Client: The target is xanthine-guanine phosphoribosyltransferase from Firehammervirus. Where does my 72-residue minibinder sit on it?

Target sequence: MSTIKLTWNDIHQALHNLTNEVDLKNFDCILTPNRGGLIITGMLQYLQDIKLPVCVINDSGVINIQNYKKILFLDDINDTSKTIFKIQKVFNGLITFKTLFERYNSPFKTETINIILNDAWLIFPWDVEPEVLNLRK

Starting binder: GLTKEEEEQLELAKEVLSNQFTSSQLISQYRLLVLDAKAIGFSDEFLEKLKEIAKKIGREKGFKNIEELDKI

Modelled complex:
């Protein structure tokens, strides 16, 4: 299995494309997973200078988003689409799904611009191992 | 010559690159395709053909900064 090691520059370039596809003022809330999705959410909000309520998907998989009418889902990558399918099972409202990257053969298409053709494992710059952070020793 | 896997990837790359509507999008997608090909270990011949396809698409769409691809 091959790997692609993404730099922060790769993230910034992909995010510039994403910010041209999404206007946060068209939404009432951002729905995101905890890890890279939350990082992307913060970066997009700063880039567009718009702050929205952020609902984070937790271990229970149940979130109270029924108070919102126009929801933007954000995540770092759409690979297997499992998170997207879980949300579709429990929410009947209007959700726009966007990710920073999407694998070409993902089962759910978000129309994400940044496409990865192969099954290479993506290593994001925020995937920091505890050994790298062993600054206290 | 290109391997069967390289030929198949090149055809998919043509499709994905053809869907990019701005020069910034085309360049960003080309960078990803290069990273992907290098991670798999595809040949220098593949990488040169990929570059030529991206340049051809960019020229057909009237994009002005196609030479940026040479820096990647």
């Amino acid at each position: 299995m091959s790997t692609i090691k993404l730099t922060w520059n790769d993230i910034h370039q992909a995010l510039h494309n994403l910010t041209n596809e999404v206007d946060l003022k068209n939404f009432d809330c951002i729905l995101t997973p905890n890890r890279g999705g939350l990082i992307i959410t913060g970066m997009l909000q700063y880039l567009q200078d718009i702050k929205l309520p952020v609902c984070v998907i937790n271990d229970s998989g149940v979130i109270n988003i029924q108070n919102y009418k126009k929801i933007l889902f954000l995540d770092d990558i759409n690979d297997t689409s499992k998170t997207i399918f879980k949300i579709q099972k429990v929410f009947n409202g209007l959700i726009t799904f966007k990710t920073l990257f999407e694998r070409y053969n993902s089962p759910f298409k978000t129309e994400t611009i940044n496409i990865i053709l192969n099954d290479a494992w993506l290593i994001f710059p925020w995937d920091v191992e505890p050994e790298v952070l062993n600054l206290r020793k | 010559g290109l391997t069967k896997e390289e030929e198949e990837q090149l055809e998919l790359a043509k499709e994905v690159l053809s869907n990019q509507f701005t020069s910034s999008q085309l360049i960003s997608q080309y960078r990803l395709l290069v990273l992907d090909a290098k991670a798999i270990g595809f040949s220098d011949e593949f990488l040169e053909k990929l570059k030529e396809i991206a340049k051809k698409i960019g020229r057909e769409k009237g994009f002005k900064n196609i030479e940026e691809l040479d820096k990647i």

Consultant: Two binder helices lie against the target's loop residues Phe101, Tyr104 and Ile113 through Asn118, also reaching its strand residue Ile4 and the helix bearing Asn17. All structures and binding effects here are computed, with none measured experimentally. Each variant is compared with the parent sequence, the best design up to that point.

Client: What do the binder edits Leu12→Lys and Ile40→Val do together?

Consultant: Predicted binding is stronger, and both carry forward. In helix 1, Lys12 rests against target Tyr104 and Leu117 as leucine does, while Val40 in helix 2 still meets target Asn118. Binder Gln20 gains a hydrogen bond to the target's Ile113 backbone. Neither edit can be credited alone.

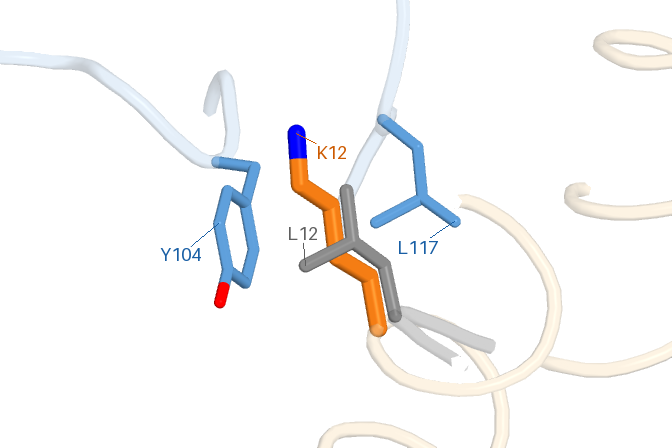
Leu12→Lys beside target Tyr104 and Leu117, with the old side chain gray, the new one orange and target residues blue. These views use one predicted model apiece and draw its polar contacts as dashes; the discussion ignores those that don't recur across predictions.

Client: What about Val16→Asp in helix 1?

Consultant: The calculation strongly disfavors it and finds no reliable placement for the binder. Val16 nestles among target Tyr104, Ile115 and Leu117, where burying a charge is probably costly. Valine stays.

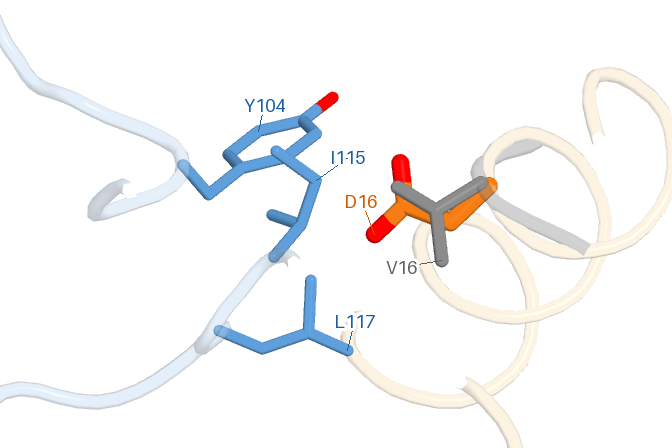
Val16→Asp laid onto the parent's pose, near target Tyr104, Ile115 and Leu117.

Client: And Phe21→Lys, in the loop after that helix?

Consultant: This variant is predicted to bind more tightly and becomes the parent sequence. Phenylalanine has no consistent target contact, whereas lysine grazes target Glu21. Charge attraction may help, although binder Ser28 loses a hydrogen bond to target Asn114.

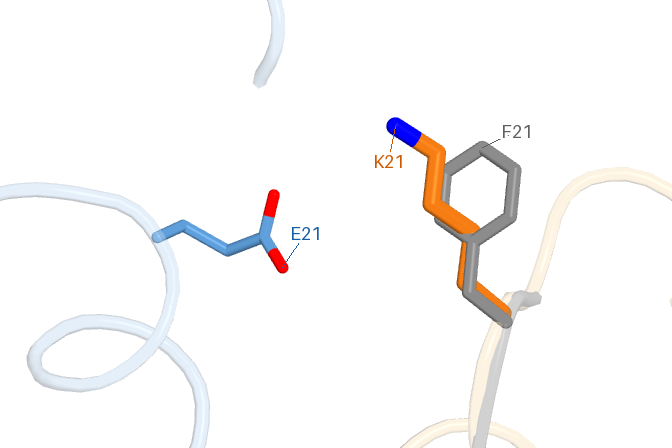
Phe21→Lys beside target Glu21.

Client: How does Gln9→Asn in helix 1 fare?

Consultant: The modelled interface improves, so Asn9 is kept. Packing against target Leu117 gives way to a hydrogen bond with target Asn118, which the shorter amide may be better placed to make.

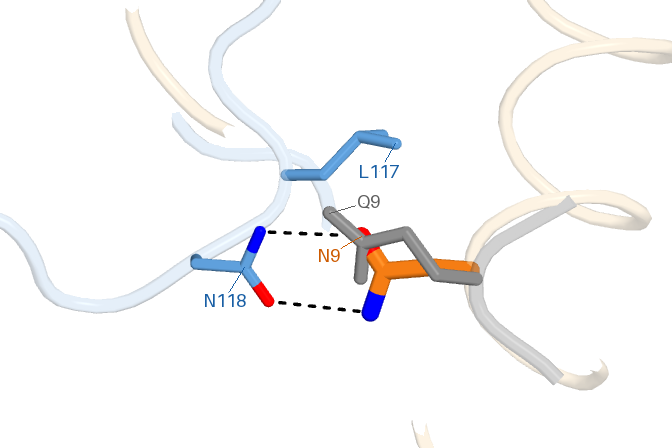
Gln9→Asn with target Leu117 and Asn118.

Client: What happens with Gln29→Trp in helix 2?

Consultant: Predicted binding is much weaker, with no dependable bound arrangement, so Gln29 stays. Glutamine lies against target Ile115 and hydrogen-bonds to its backbone; a bulky indole probably cannot reproduce that fit.

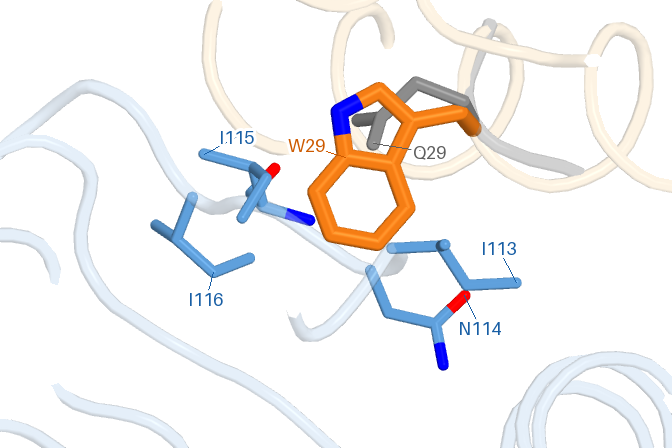
Gln29→Trp laid onto the parent's pose, beside target Ile113 through Ile116.

Client: And Ser24→Thr with Asp36→Val, both in helix 2?

Consultant: The modelled interface deteriorates sharply, and neither is kept. Valine still touches target Ile4 and Asn118 but cannot make aspartate's hydrogen bonds to target Leu117 and Asn118. Thr24 also lacks serine's bond to target Asn17, so either edit could contribute.

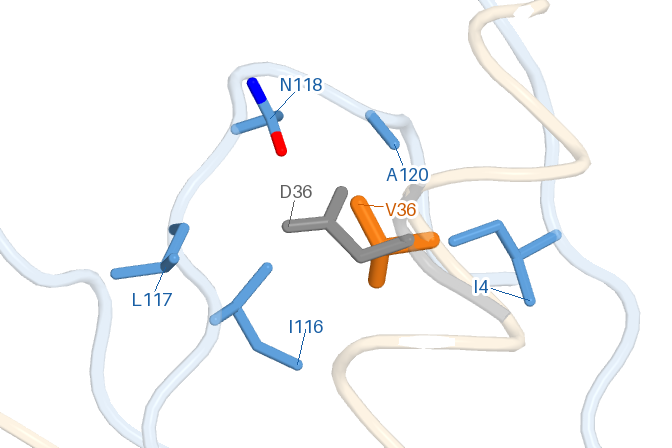
Asp36→Val among target Ile4, Leu117 and Asn118.

Client: What does Arg31→Asn do in that helix?

Consultant: Predicted binding is essentially unchanged, and Arg31 remains. In the parent sequence, arginine only brushes target Asp10. Asparagine hydrogen-bonds to it, apparently without net benefit.

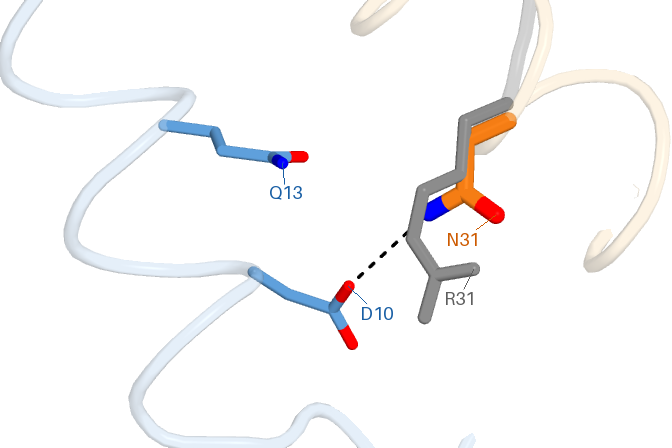
Arg31→Asn near target Asp10 and Gln13.

Client: And Leu32→Met next door?

Consultant: The predicted effect is neutral, so Leu32 stays. Methionine keeps leucine's contacts with target Phe101, Asn114 and Ile116 and also reaches target Leu6. This patch seems to accept either hydrophobic side chain.

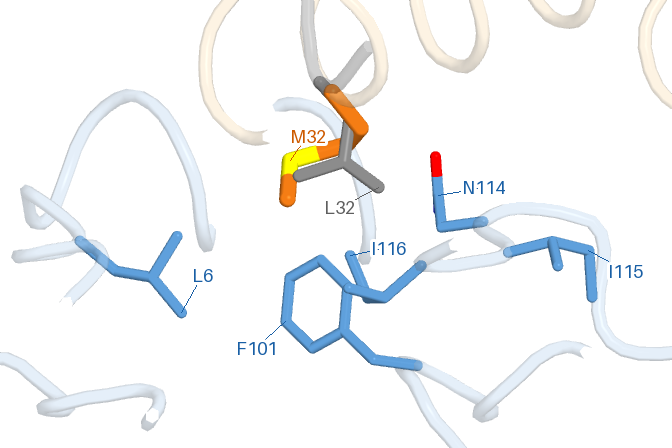
Leu32→Met among target Leu6, Phe101, Asn114 and Ile116.

Client: How about Asn9→Ser with the loop edit Gln20→Leu?

Consultant: The pair is predicted to bind more weakly and is set aside. Hydrogen bonds from Asn9 to target Asn118 and from Gln20 to the target's Ile113 backbone both give way to glancing contacts. Either loss might matter.

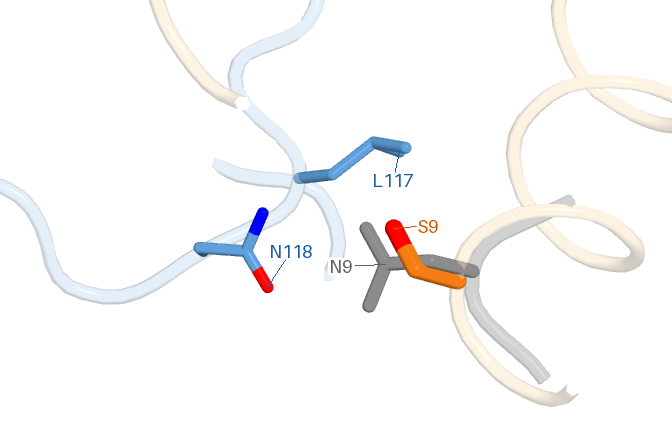
Asn9→Ser beside target Leu117 and Asn118.

Client: What about Lys12→Ala with Ala39→Leu in helix 2?

Consultant: The predicted effect is strongly negative, and the binder has no trustworthy placement. Alanine presumably gives up lysine's packing against target Tyr104 and Leu117, while leucine may crowd target Ser2, Thr3, Ile4 and Ala120, which Ala39 just skims. Neither edit is kept.

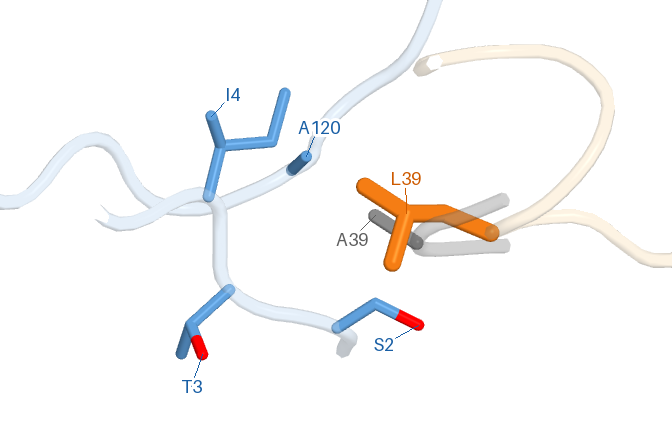
Ala39→Leu near target Ser2, Thr3, Ile4 and Ala120.

Client: And Phe42→Asn, in the loop after helix 2?

Consultant: Predicted binding stays about level, and Phe42 remains. Its faint contact with target Asn118 disappears with asparagine, suggesting that it contributes little.

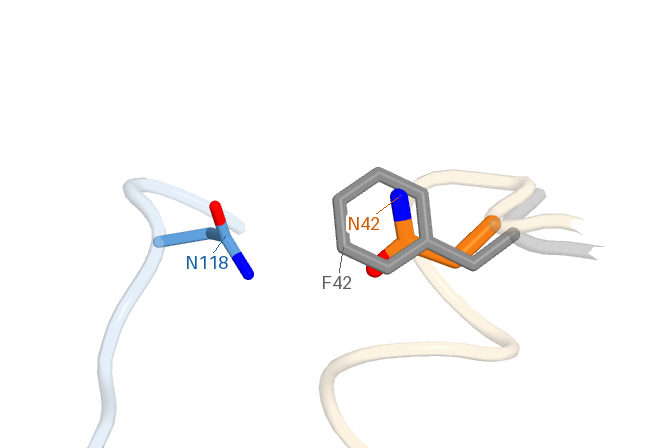
Phe42→Asn near target Asn118.

Client: What does Asp36→Gln do alone?

Consultant: It is predicted to bind far more weakly, so Asp36 stays. Glutamine hydrogen-bonds to the target backbone at Ile115 and Leu117 but loses aspartate's bonds to target Asn118. Binder Asn9 loses its bond there too. Being polar seems insufficient here: aspartate's length or charge probably matters.

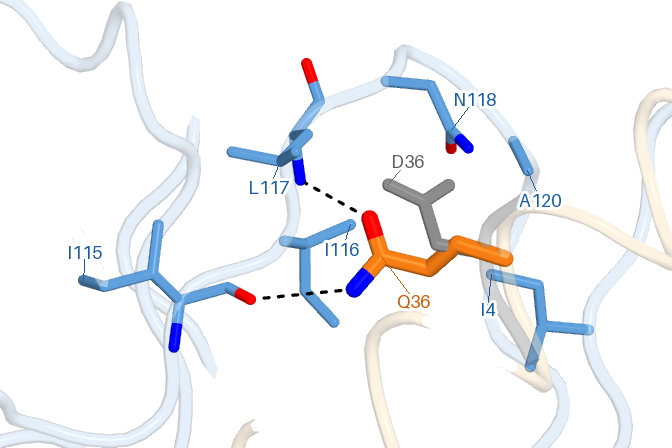
Asp36→Gln with target Ile4 and Ile115 through Asn118.

Client: How do Ala39→Gly and Phe42→Met fare?

Consultant: They are disfavored by the calculation and dropped. Both positions still touch the target only lightly, but binder Ser24 and Gln25 lose contacts with target Asn17. Glycine might loosen helix 2, though the pair leaves that unresolved.

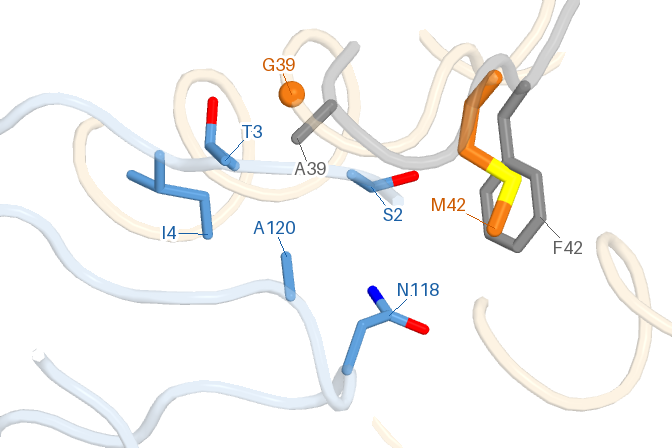
Ala39→Gly and Phe42→Met near target Ser2, Thr3, Ile4 and Asn118.

Client: And Leu32→Ser with Asp36→Met?

Consultant: Predicted binding is far weaker, so the parent sequence stands. The binder shifts position. Ser32 hydrogen-bonds to target Asn114 but gives up target Phe101 and Ile116; Met36 meets those two instead, without aspartate's hydrogen bonds. Both changes plausibly hurt.

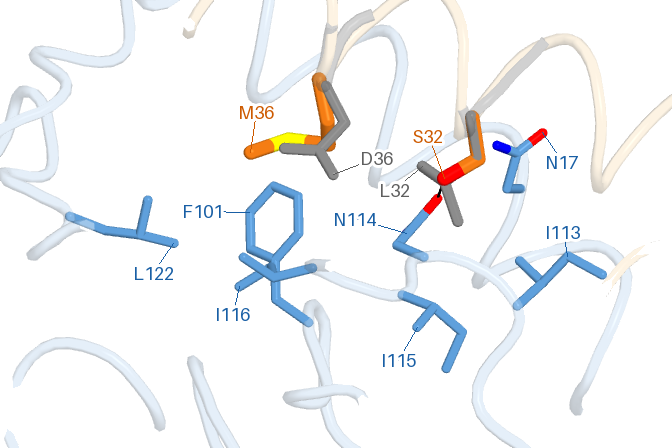
Leu32→Ser and Asp36→Met near target Phe101, Asn114 and Ile116, with the old binder laid onto the new pose.

Client: What about Gln20→Leu with Ala37→Gly in helix 2?

Consultant: The predicted effect is positive, and both carry forward. Leu20 trades a backbone hydrogen bond for hydrophobic packing against target Ile113, while position 37 has no regular target contact either way. Binder Asn9 gains packing against target Leu117, and binder Ser28 switches its hydrogen bond from target Asn17 to Asn114. This hints that Ser9 is the liability in the earlier Leu20 pair, but no variant isolates these edits.

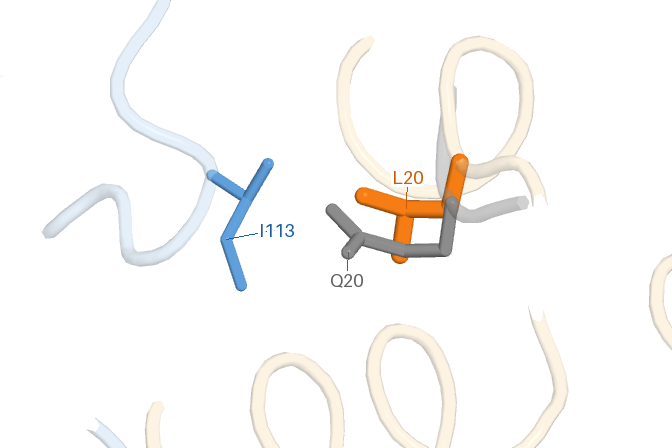
Gln20→Leu beside target Ile113.

Client: And Asn9→Glu with Lys12→Gln?

Consultant: The calculation heavily disfavors them, and neither is kept. Both positions retain their partners among target Tyr104, Leu117 and Asn118, so local contacts do not explain it. The more negative charge could matter, as could binder Leu35 losing contact with target Ile4.

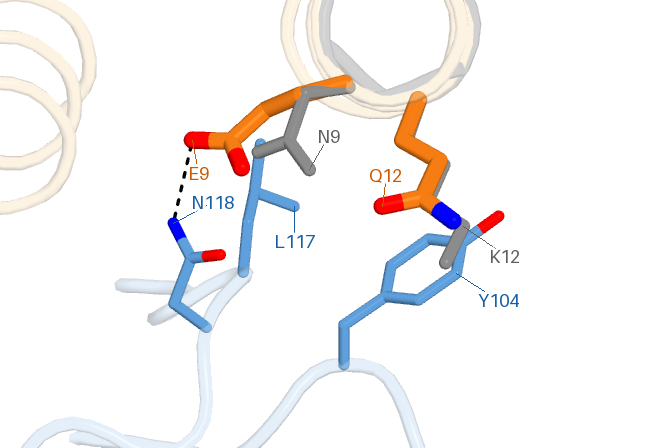
Asn9→Glu and Lys12→Gln with target Tyr104, Leu117 and Asn118.

Client: Which design ranks best overall?

Consultant: The one combining Gln9→Asn, Leu12→Lys, Gln20→Leu, Phe21→Lys, Ala37→Gly and Ile40→Val. It is predicted to bind far more tightly than the start, with a confidently modelled interface.

Its sequence: GLTKEEEENLEKAKEVLSNLKTSSQLISQYRLLVLDGKAVGFSDEFLEKLKEIAKKIGREKGFKNIEELDKI

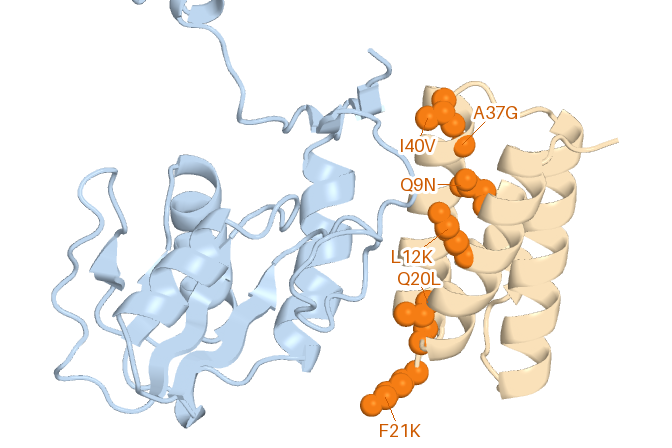
The whole final complex, with the target pale blue, the binder pale orange and side chains that differ from the start as orange spheres.

Client: So what does this target want from a binder?

Consultant: The predictions favor hydrogen bonds along the target's Ile113 to Asn118 loop, flanked by hydrophobic packing. On the binder, that means aspartate at 36 and glutamine at 29 to engage the target backbone, and a short amide at 9 for target Asn118. It also means valine at 16 and leucine or methionine at 32 against the nonpolar patches. Binder Lys21 is favored near target Glu21, while support for Lys12 and Leu20 comes only from paired edits. Binder positions 31 and 42 look tolerant. The calculations argue against a negative charge at 16, a bulky ring at 29 and replacing Asp36, and, less certainly, against changing Ala39.